# Mutating a minibinder against a polysaccharide deacetylase

The target is a polysaccharide deacetylase from Actinomycetes.

Target sequence: MITRRAFLAAGAVAAGSLAVAARASAALDPAAVAGQYARRVPTQWGMALPGIVTSIPSNGRQIALTFDACRGGVDEALLDTLQRNNVPAVLFLNSRWVDQHPDRAVQLAANPLFEIGNHGTRHVPLSVSGRVAYGIAGTRSAAEVVDEVWGNQMKLTALTGKAPSWFRPGTAHYDDVAVQIVRDLGLQPLGFSVNGDCGATLPAARVRANVVGAQPGSVIISHMNHPGSGTAAGYAGAIADMRASGWEFVRPA

Starting binder: MSELEEAIHFIIEEFYIDDVEKALKLLKKIFKLFFELYELEKNGVSKDSEEAKKLLEEIFKLIRELKKLVGDNDDDELRERIYLAASNYAKEQ

Here is the predicted structure of the unmutated complex.
Amino acid sequence: MITRRAFLAAGAVAAGSLAVAARASAALDPAAVAGQYARRVPTQWGMALPGIVTSIPSNGRQIALTFDACRGGVDEALLDTLQRNNVPAVLFLNSRWVDQHPDRAVQLAANPLFEIGNHGTRHVPLSVSGRVAYGIAGTRSAAEVVDEVWGNQMKLTALTGKAPSWFRPGTAHYDDVAVQIVRDLGLQPLGFSVNGDCGATLPAARVRANVVGAQPGSVIISHMNHPGSGTAAGYAGAIADMRASGWEFVRPA
Amino acid sequence: MSELEEAIHFIIEEFYIDDVEKALKLLKKIFKLFFELYELEKNGVSKDSEEAKKLLEEIFKLIRELKKLVGDNDDDELRERIYLAASNYAKEQ
């Protein structure tokens, strides 16, 4: 027969198990990650460093489509084209865009075709030393790298109920220390191997040609925040062409 | 596409500029004039010279035309980004 003392001791064991689970859940501590890298000196800078995924494994005609939104509008024609054609994609949402379109972010996250990626908080290059890309000054320290990633990570998780697994900064530039910080925060850096629309600035025919010309296993970057651009019409044509040629659209694993 | 051209396309996307063709033309002219200004400075021509002042006045005129294409974005942010891009590219030559 169980005594009162034995019952209370069994409860203490259960509490110990919950404490272990709580510590495992709190093992990801952004401030501790920043501290670990505070004095690390970077040696590489770019868009295609070790640890950045720029292509997918492919045993056939497969490509992965990704779309960034740094701020601005919602390209509904593009999103409708993806939906109507059952085309999966990763959508990298910046914190500013999410603040302007929170309901749309929730709807996109609930759609099984789409995976939400983290596009950073301020949309800047990721550096522990203030490197510059395209005239944009990046983050300046490990702590700023963590804030750039984690600010939007928390926002997207709270808003959508699902923590993003993929990260891409503004400009897609990192130093090698920043790559490690992103991974230690529980995300994977996702770069690209094809620029589909050059910041939503290309006419539809150029977007179509860039996408159709992709090699098997390509990860294509384009933009979903510029509804007046050639991106939507370019993709409508490219998707039709590639489907007719036996291509598949997949999300990166 | 050159790093300068990528910076131009990035500015157009970052500021949500709808008239892409006009923005490309304006930004290319603006960057060309910045590089002429930097060549004067590199050759020891005073920034207060009439030639340097003329270049700078034309740059600001073209930036004002570009600002007419920018929607809800901060006008001072656009000018700062253009200056930063031109300055950093010139230093990397």
């Amino acid at each position: 027969m169980i005594t009162r003392r034995a019952f209370l001791a069994a409860g203490a064991v259960a509490a110990g198990s919950l404490a272990v689970a709580a510590r495992a859940s709190a093992a990801l501590d952004p401030a501790a990650v920043a501290g670990q890298y505070a004095r690390r000196v970077p040696t590489q800078w770019g868009m295609a460093l070790p640890g950045i995924v720029t292509s997918i494994p492919s045993n056939g005609r497969q490509i992965a489509l990704t779309f960034d939104a740094c701020r601005g509008g919602v390209d509904e024609a593009l999103l409708d084209t993806l939906q109507r054609n059952n085309v999966p994609a990763v959508l990298f949402l910046n914190s500013r865009w999410v603040d302007q379109h929170p309901d749309r972010a929730v709807q996109l996250a609930a759609n099984p075709l789409f995976e939400i990626g983290n596009h950073g908080t301020r949309h800047v290059p990721l550096s522990v030393s203030g490197r510059v890309a395209y005239g944009i000054a990046g983050t300046r320290s490990a702590a700023e790298v963590v804030d750039e990633v984690w600010g939007n990570q928390m926002k997207l998780t709270a808003l959508t109920g699902k923590a993003p697994s993929w990260f891409r900064p503004g400009t897609a530039h990192y130093d090698d220390v920043a790559v490690q910080i992103v991974r230690d925060l529980g995300l994977q850096p996702l770069g690209f191997s094809v620029n589909g629309d050059c910041g939503a600035t290309l006419p539809a025919a150029r977007v179509r040609a860039n996408v159709v010309g992709a090699q098997p296993g390509s990860v294509i970057i384009s933009h979903m925040n510029h509804p007046g651009s050639g991106t939507a019409a370019g993709y409508a044509g490219a998707i039709a062409d590639m489907r007719a040629s036996g291509w598949e659209f997949v999300r990166p694993a | 596409m050159s790093e300068l051209e990528e910076a131009i396309h990035f500015i157009i996307e970052e500021f949500y500029i709808d008239d892409v063709e006009k923005a490309l033309k304006l930004l290319k002219k603006i960057f060309k004039l910045f590089f002429e200004l930097y060549e004067l400075e590199k050759n020891g021509v005073s920034k207060d010279s009439e030639e340097a002042k003329k270049l700078l006045e034309e740059i600001f005129k073209l930036i004002r035309e570009l600002k007419k294409l920018v929607g809800d974005n901060d006008d001072d942010e656009l000018r700062e980004r253009i200056y930063l891009a031109a300055s950093n590219y010139a230093k990397e030559q």

All structures and outcomes here are computed predictions, not measurements.

## Trial 1: F10S, E14L and F15Y

Would F10S, E14L and F15Y, all in helix 1, make the binder better?

Probably not; predicted binding is worse, so the starting design remains the current lead. There, binder F10 rests against target H123, I136 and T171. Binder E14 forms a salt bridge with target R96 and a hydrogen bond with H123, while binder F15 only grazes target R71. The variant cannot be placed reliably. Losing both an aromatic ring and a charge pair may be responsible, but the mutations' effects cannot be separated.

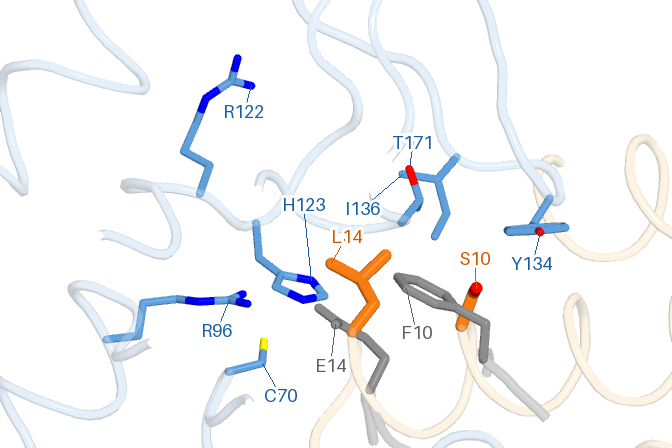
Binder E14L and F10S, with old side chains gray and new ones orange, near target residues in blue, including R96, H123, I136 and T171. Throughout, dashed lines are the polar contacts of just the one model drawn; the text follows the consensus of the predictions, so the two can differ.

## Trial 2: M1F, I12E and I17N

True or false: M1F, I12E and I17N would cost the binder some of its binding.

True, binding is predicted to fall, and the mutations are dropped. In the current lead, M1 at the chain's start lies against target C198, I12 in helix 1 against target T201, and loop residue I17 brushes target H226. No dependable pose emerges for the variant. A charged glutamate may suit the threonine's methyl group less well than isoleucine does, though any of the three mutations could be at fault.

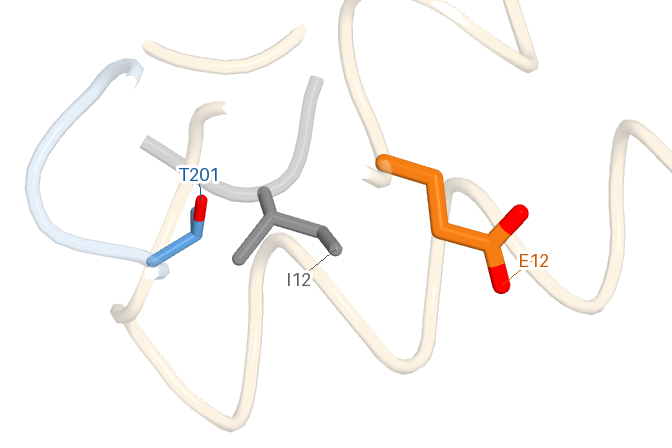
Binder I12E beside target T201, with the variant laid onto the earlier pose.

## Trial 3: N88F

What does N88F, in helix 4 of the binder, do to binding?

It enhances predicted binding and joins the current lead. The asparagine hardly reaches target V132 and G135, whereas phenylalanine packs against both. A flat, nonpolar ring plausibly suits a valine and the exposed backbone of a glycine. The pose also shifts, adding a backbone hydrogen bond between binder E13 and target H226 and bringing binder Y89 against target Y134.

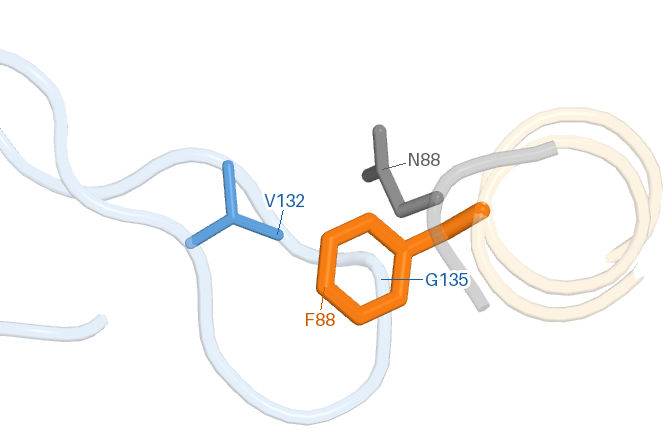
Binder N88F beside target V132 and G135.

## Trial 4: E13D, N73L and Y89E

Would E13D, N73L and Y89E improve the binder?

Probably not; it looks far worse, and the current lead stands. Binder E13, in helix 1, sits against target G199 and H223 and hydrogen-bonds to the latter. Binder N73, in a loop, skims target R71, and Y89 in helix 4 leans on target Y134. The variant has no trustworthy pose. The shorter aspartate may fall short of the histidine, and glutamate lacks the tyrosine's ring, but neither mutation is tested alone.

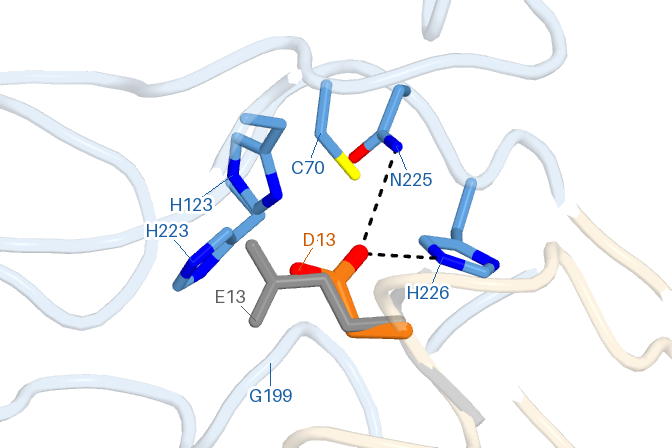
Binder E13D among target residues including G199, H223 and H226.

## Trial 5: E92L

True or false: E92L, in helix 4, would weaken the binder's hold on the target.

False; it is predicted to gain binding and is carried forward. Neither side chain touches the target steadily, so direct contacts do not explain the gain. Elsewhere, target H226 gains a hydrogen bond from binder D18 and loses its backbone hydrogen bond with binder E13, which suggests an indirect effect.

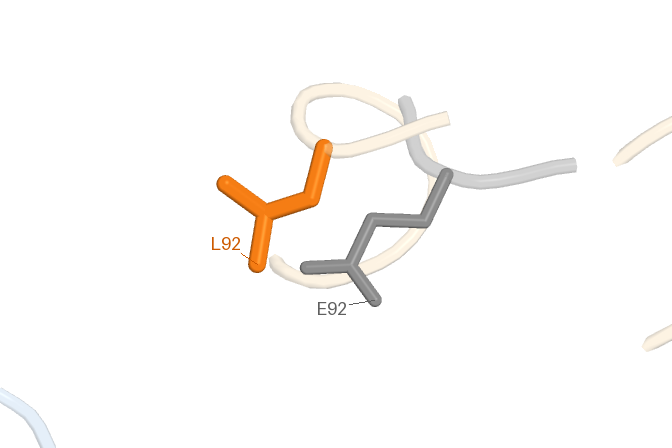
Binder E92L, with no target residue close enough to draw.

## Trial 6: E3K, F10Q and R81M

Explain what E3K and F10Q in helix 1, with R81M in helix 4, do to binding.

They impair modelled binding and are not kept. In the current lead, E3 touches target Y134, and F10 nestles among target H123, Y134, I136 and T171. Binder R81 hydrogen-bonds to the backbone of target Y134 and lies along I136. The variant docks differently: K3 sits near the like charge of target R206, Q10 meets target S229, and M81 meets target T201 and H226. Together, the mutations probably remove what holds the earlier pose in place.

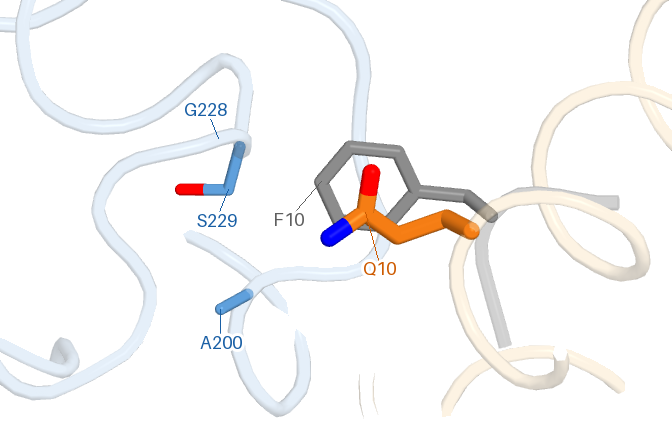
Binder F10Q near target A200, G228 and S229, with the old binder laid onto the new pose.

## Trial 7: D76P

Would D76P, in helix 4, make the binder better?

Probably not; it looks worse, so the aspartate stays. Neither residue makes a lasting target contact, but the hydrogen bond between binder D18 and target H226 disappears. Proline restricts the backbone and may disturb how the helix sits, although the contacts do not establish this.

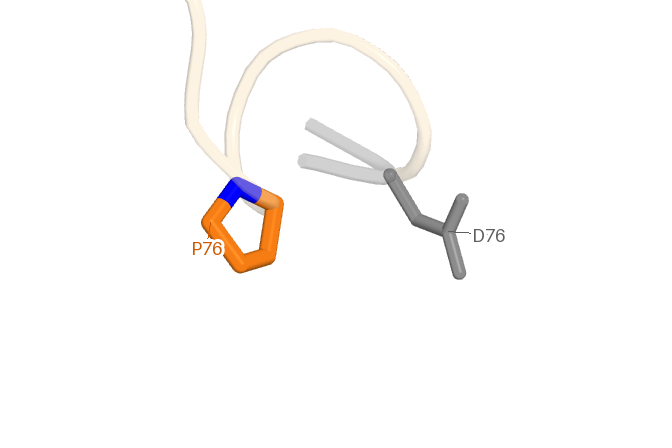
Binder D76P, with no target residue near enough to show.

## Trial 8: A7W, F10H and E13H

True or false: A7W, F10H and E13H, all in helix 1, would cost the binder some binding.

False; predicted binding improves, and this variant becomes the current lead. Binder W7 covers target Y134 and G135, where alanine meets only Y134. Binder H10 keeps just target Y134 among the phenylalanine's partners. Binder H13 still lies against target G199 and H223, adds C70 and H226, and hydrogen-bonds to the G199 backbone instead of H223. Meanwhile, binder E3 and Y89 leave target Y134, and binder F88 leaves target G135. The broad tryptophan and the snug, polar H13 ring may outweigh these losses, but no single mutation can be credited.

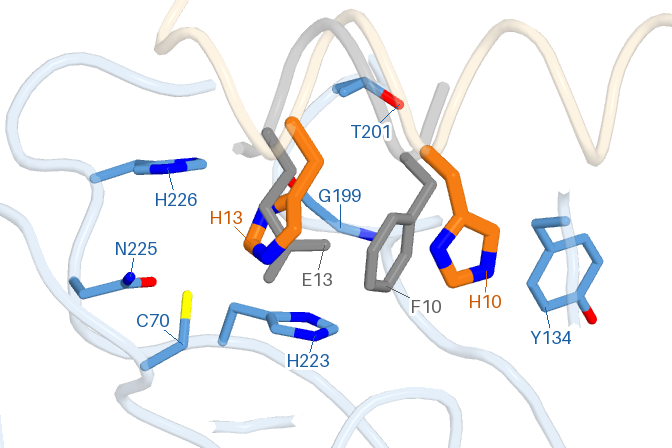
Binder E13H and F10H with target residues including C70, Y134, G199 and H223.

## Trial 9: I12L

How does I12L, in helix 1 of the binder, affect binding?

It impairs predicted binding, so I12 is retained. Isoleucine packs against target T201, while leucine scarcely touches it. Binder Y16 also loses its packing with target R71 and its hydrogen bonds to the R71 and G72 backbone. New contacts, binder H9 against target C198 and a backbone hydrogen bond between binder E14 and target R71, apparently fail to compensate. Moving the side chain's branch point may be enough to unsettle the neighboring loop.

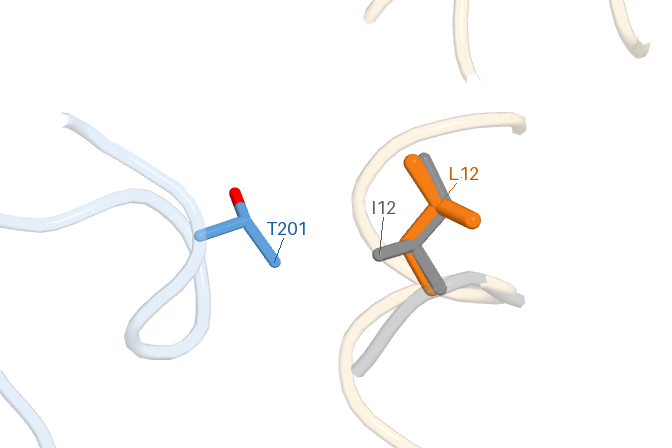
Binder I12L beside target T201.

## Trial 10: L84Q

Would L84Q, in helix 4, give a better binder?

Probably, yes, and it enters the current lead. Both side chains merely brush target G135, so the contacts do not account for the predicted gain. A polar amide may be more comfortable than leucine at the edge of the interface.

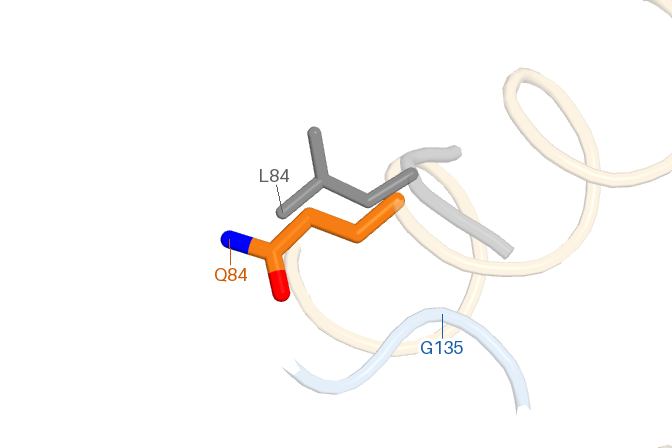
Binder L84Q beside target G135.

## Trial 11: E6H, Y16L and R81E

True or false: E6H, Y16L and R81E would cost the binder some of its binding.

True; the predicted loss is large, and none is kept. In helix 1, H6 still touches target Y134 but lacks the glutamate's hydrogen bond to it. In the following loop, L16 retains only packing with target G72, giving up the tyrosine's contacts with target R71 and H226 and its hydrogen bonds to the R71 and G72 backbone. In helix 4, E81 loses the arginine's bond to the target Y134 backbone and hardly reaches I136.

Binder W7 also slips off target G135, while binder E14 gains polar contacts with target R71, R96 and H123. The missing hydrogen bonds are a likely cause, though each mutation's share is unknown.

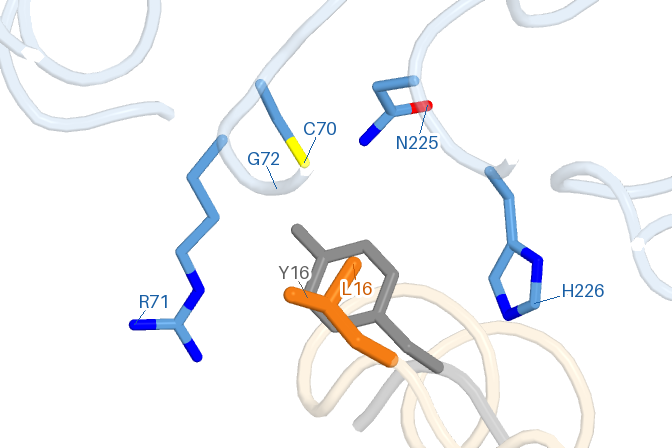
Binder Y16L near target residues including R71, G72 and H226.

## Trial 12: E77D

Explain what E77D, in helix 4 of the binder, does to binding.

It greatly impairs computed binding, so E77 stays. Glutamate forms a salt bridge with target R71, whereas aspartate makes no steady target contact. The charge is the same, but the side chain is one methylene shorter, which suggests that reach is critical here.

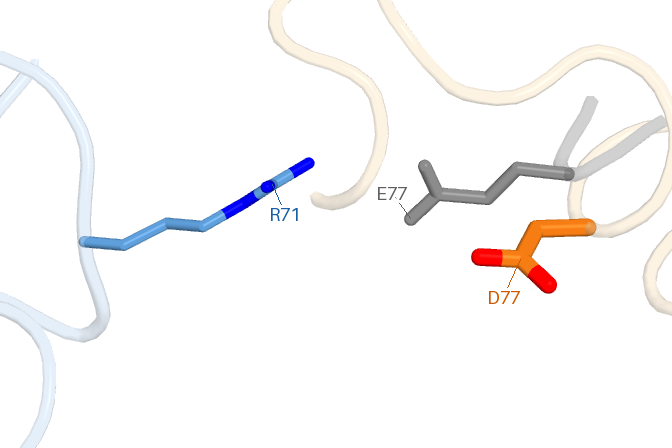
Binder E77D with target R71.

## Trial 13: E6Q

Would E6Q, in helix 1, make the binder better?

Probably not; it looks about unchanged, and the current lead keeps E6. Glutamate packs against target Y134 and hydrogen-bonds to it, while glutamine only grazes it. That contact therefore seems dispensable, hinting that the large predicted loss in trial 11 owes more to Y16L or R81E, although histidine need not behave like glutamine.

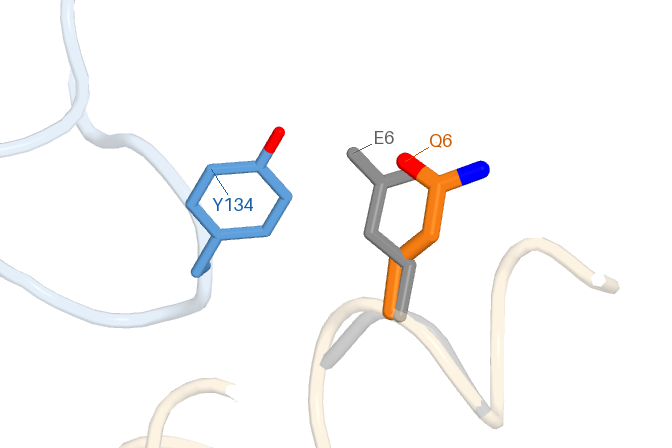
Binder E6Q beside target Y134.

## Trial 14: E14S

True or false: E14S, in helix 1, would cost the binder some binding.

True, a loss is predicted, and E14 remains. In the current lead, this glutamate just skims target I136, and serine has no steady partner. So small a change in contacts does not explain the result. Serine's lower helix propensity or the missing negative charge could contribute.

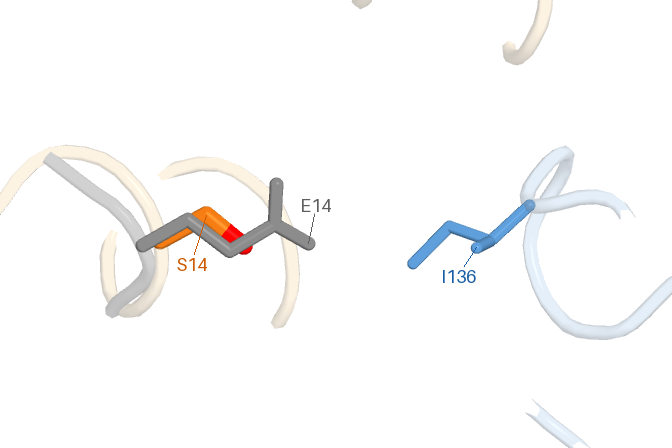
Binder E14S with target I136.

## The best design and what this target wants

The best design comes from trial 10 and carries A7W, F10H, E13H, L84Q, N88F and E92L. It is predicted to bind far better than the starting design, with a confidently modelled interface.

Final binder: MSELEEWIHHIIHEFYIDDVEKALKLLKKIFKLFFELYELEKNGVSKDSEEAKKLLEEIFKLIRELKKLVGDNDDDELRERIYQAASFYAKLQ

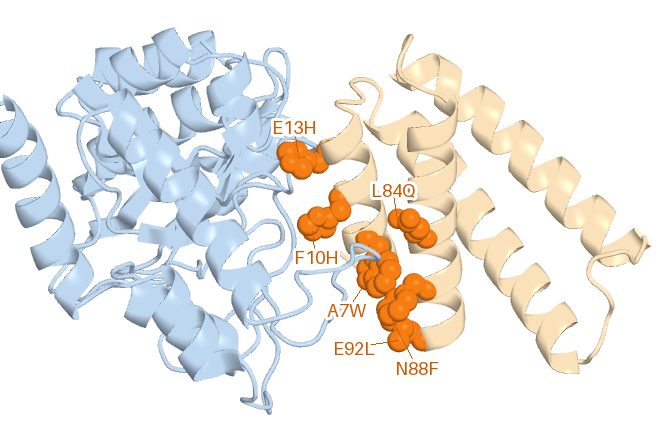
The final complex, with the target pale blue, the binder pale orange and side chains that differ from the start as orange spheres.

The predictions favor aromatic side chains over target V132, Y134 and G135. Binder F88 has the clearest support, while W7 and H10 are favored only as a group with H13. Nearby, binder R81 offers a long hydrogen-bond donor to the target Y134 backbone.

Around target G199, T201 and H223, they favor a polar ring at binder position 13 and a beta-branched, nonpolar isoleucine at position 12, with binder H9 and V20 also meeting T201. Target R71 appears to need the full reach of glutamate at binder position 77. Binder Y16 supplies packing and hydrogen bonds around target R71 and G72, and binder D18 hydrogen-bonds to target H226.

The predictions argue against shortening binder E77, moving the branch of I12, or replacing E6, Y16 and R81 together. Binder positions with little contact matter too: Q84 and L92 are favored, whereas proline at 76 and serine at 14 are not.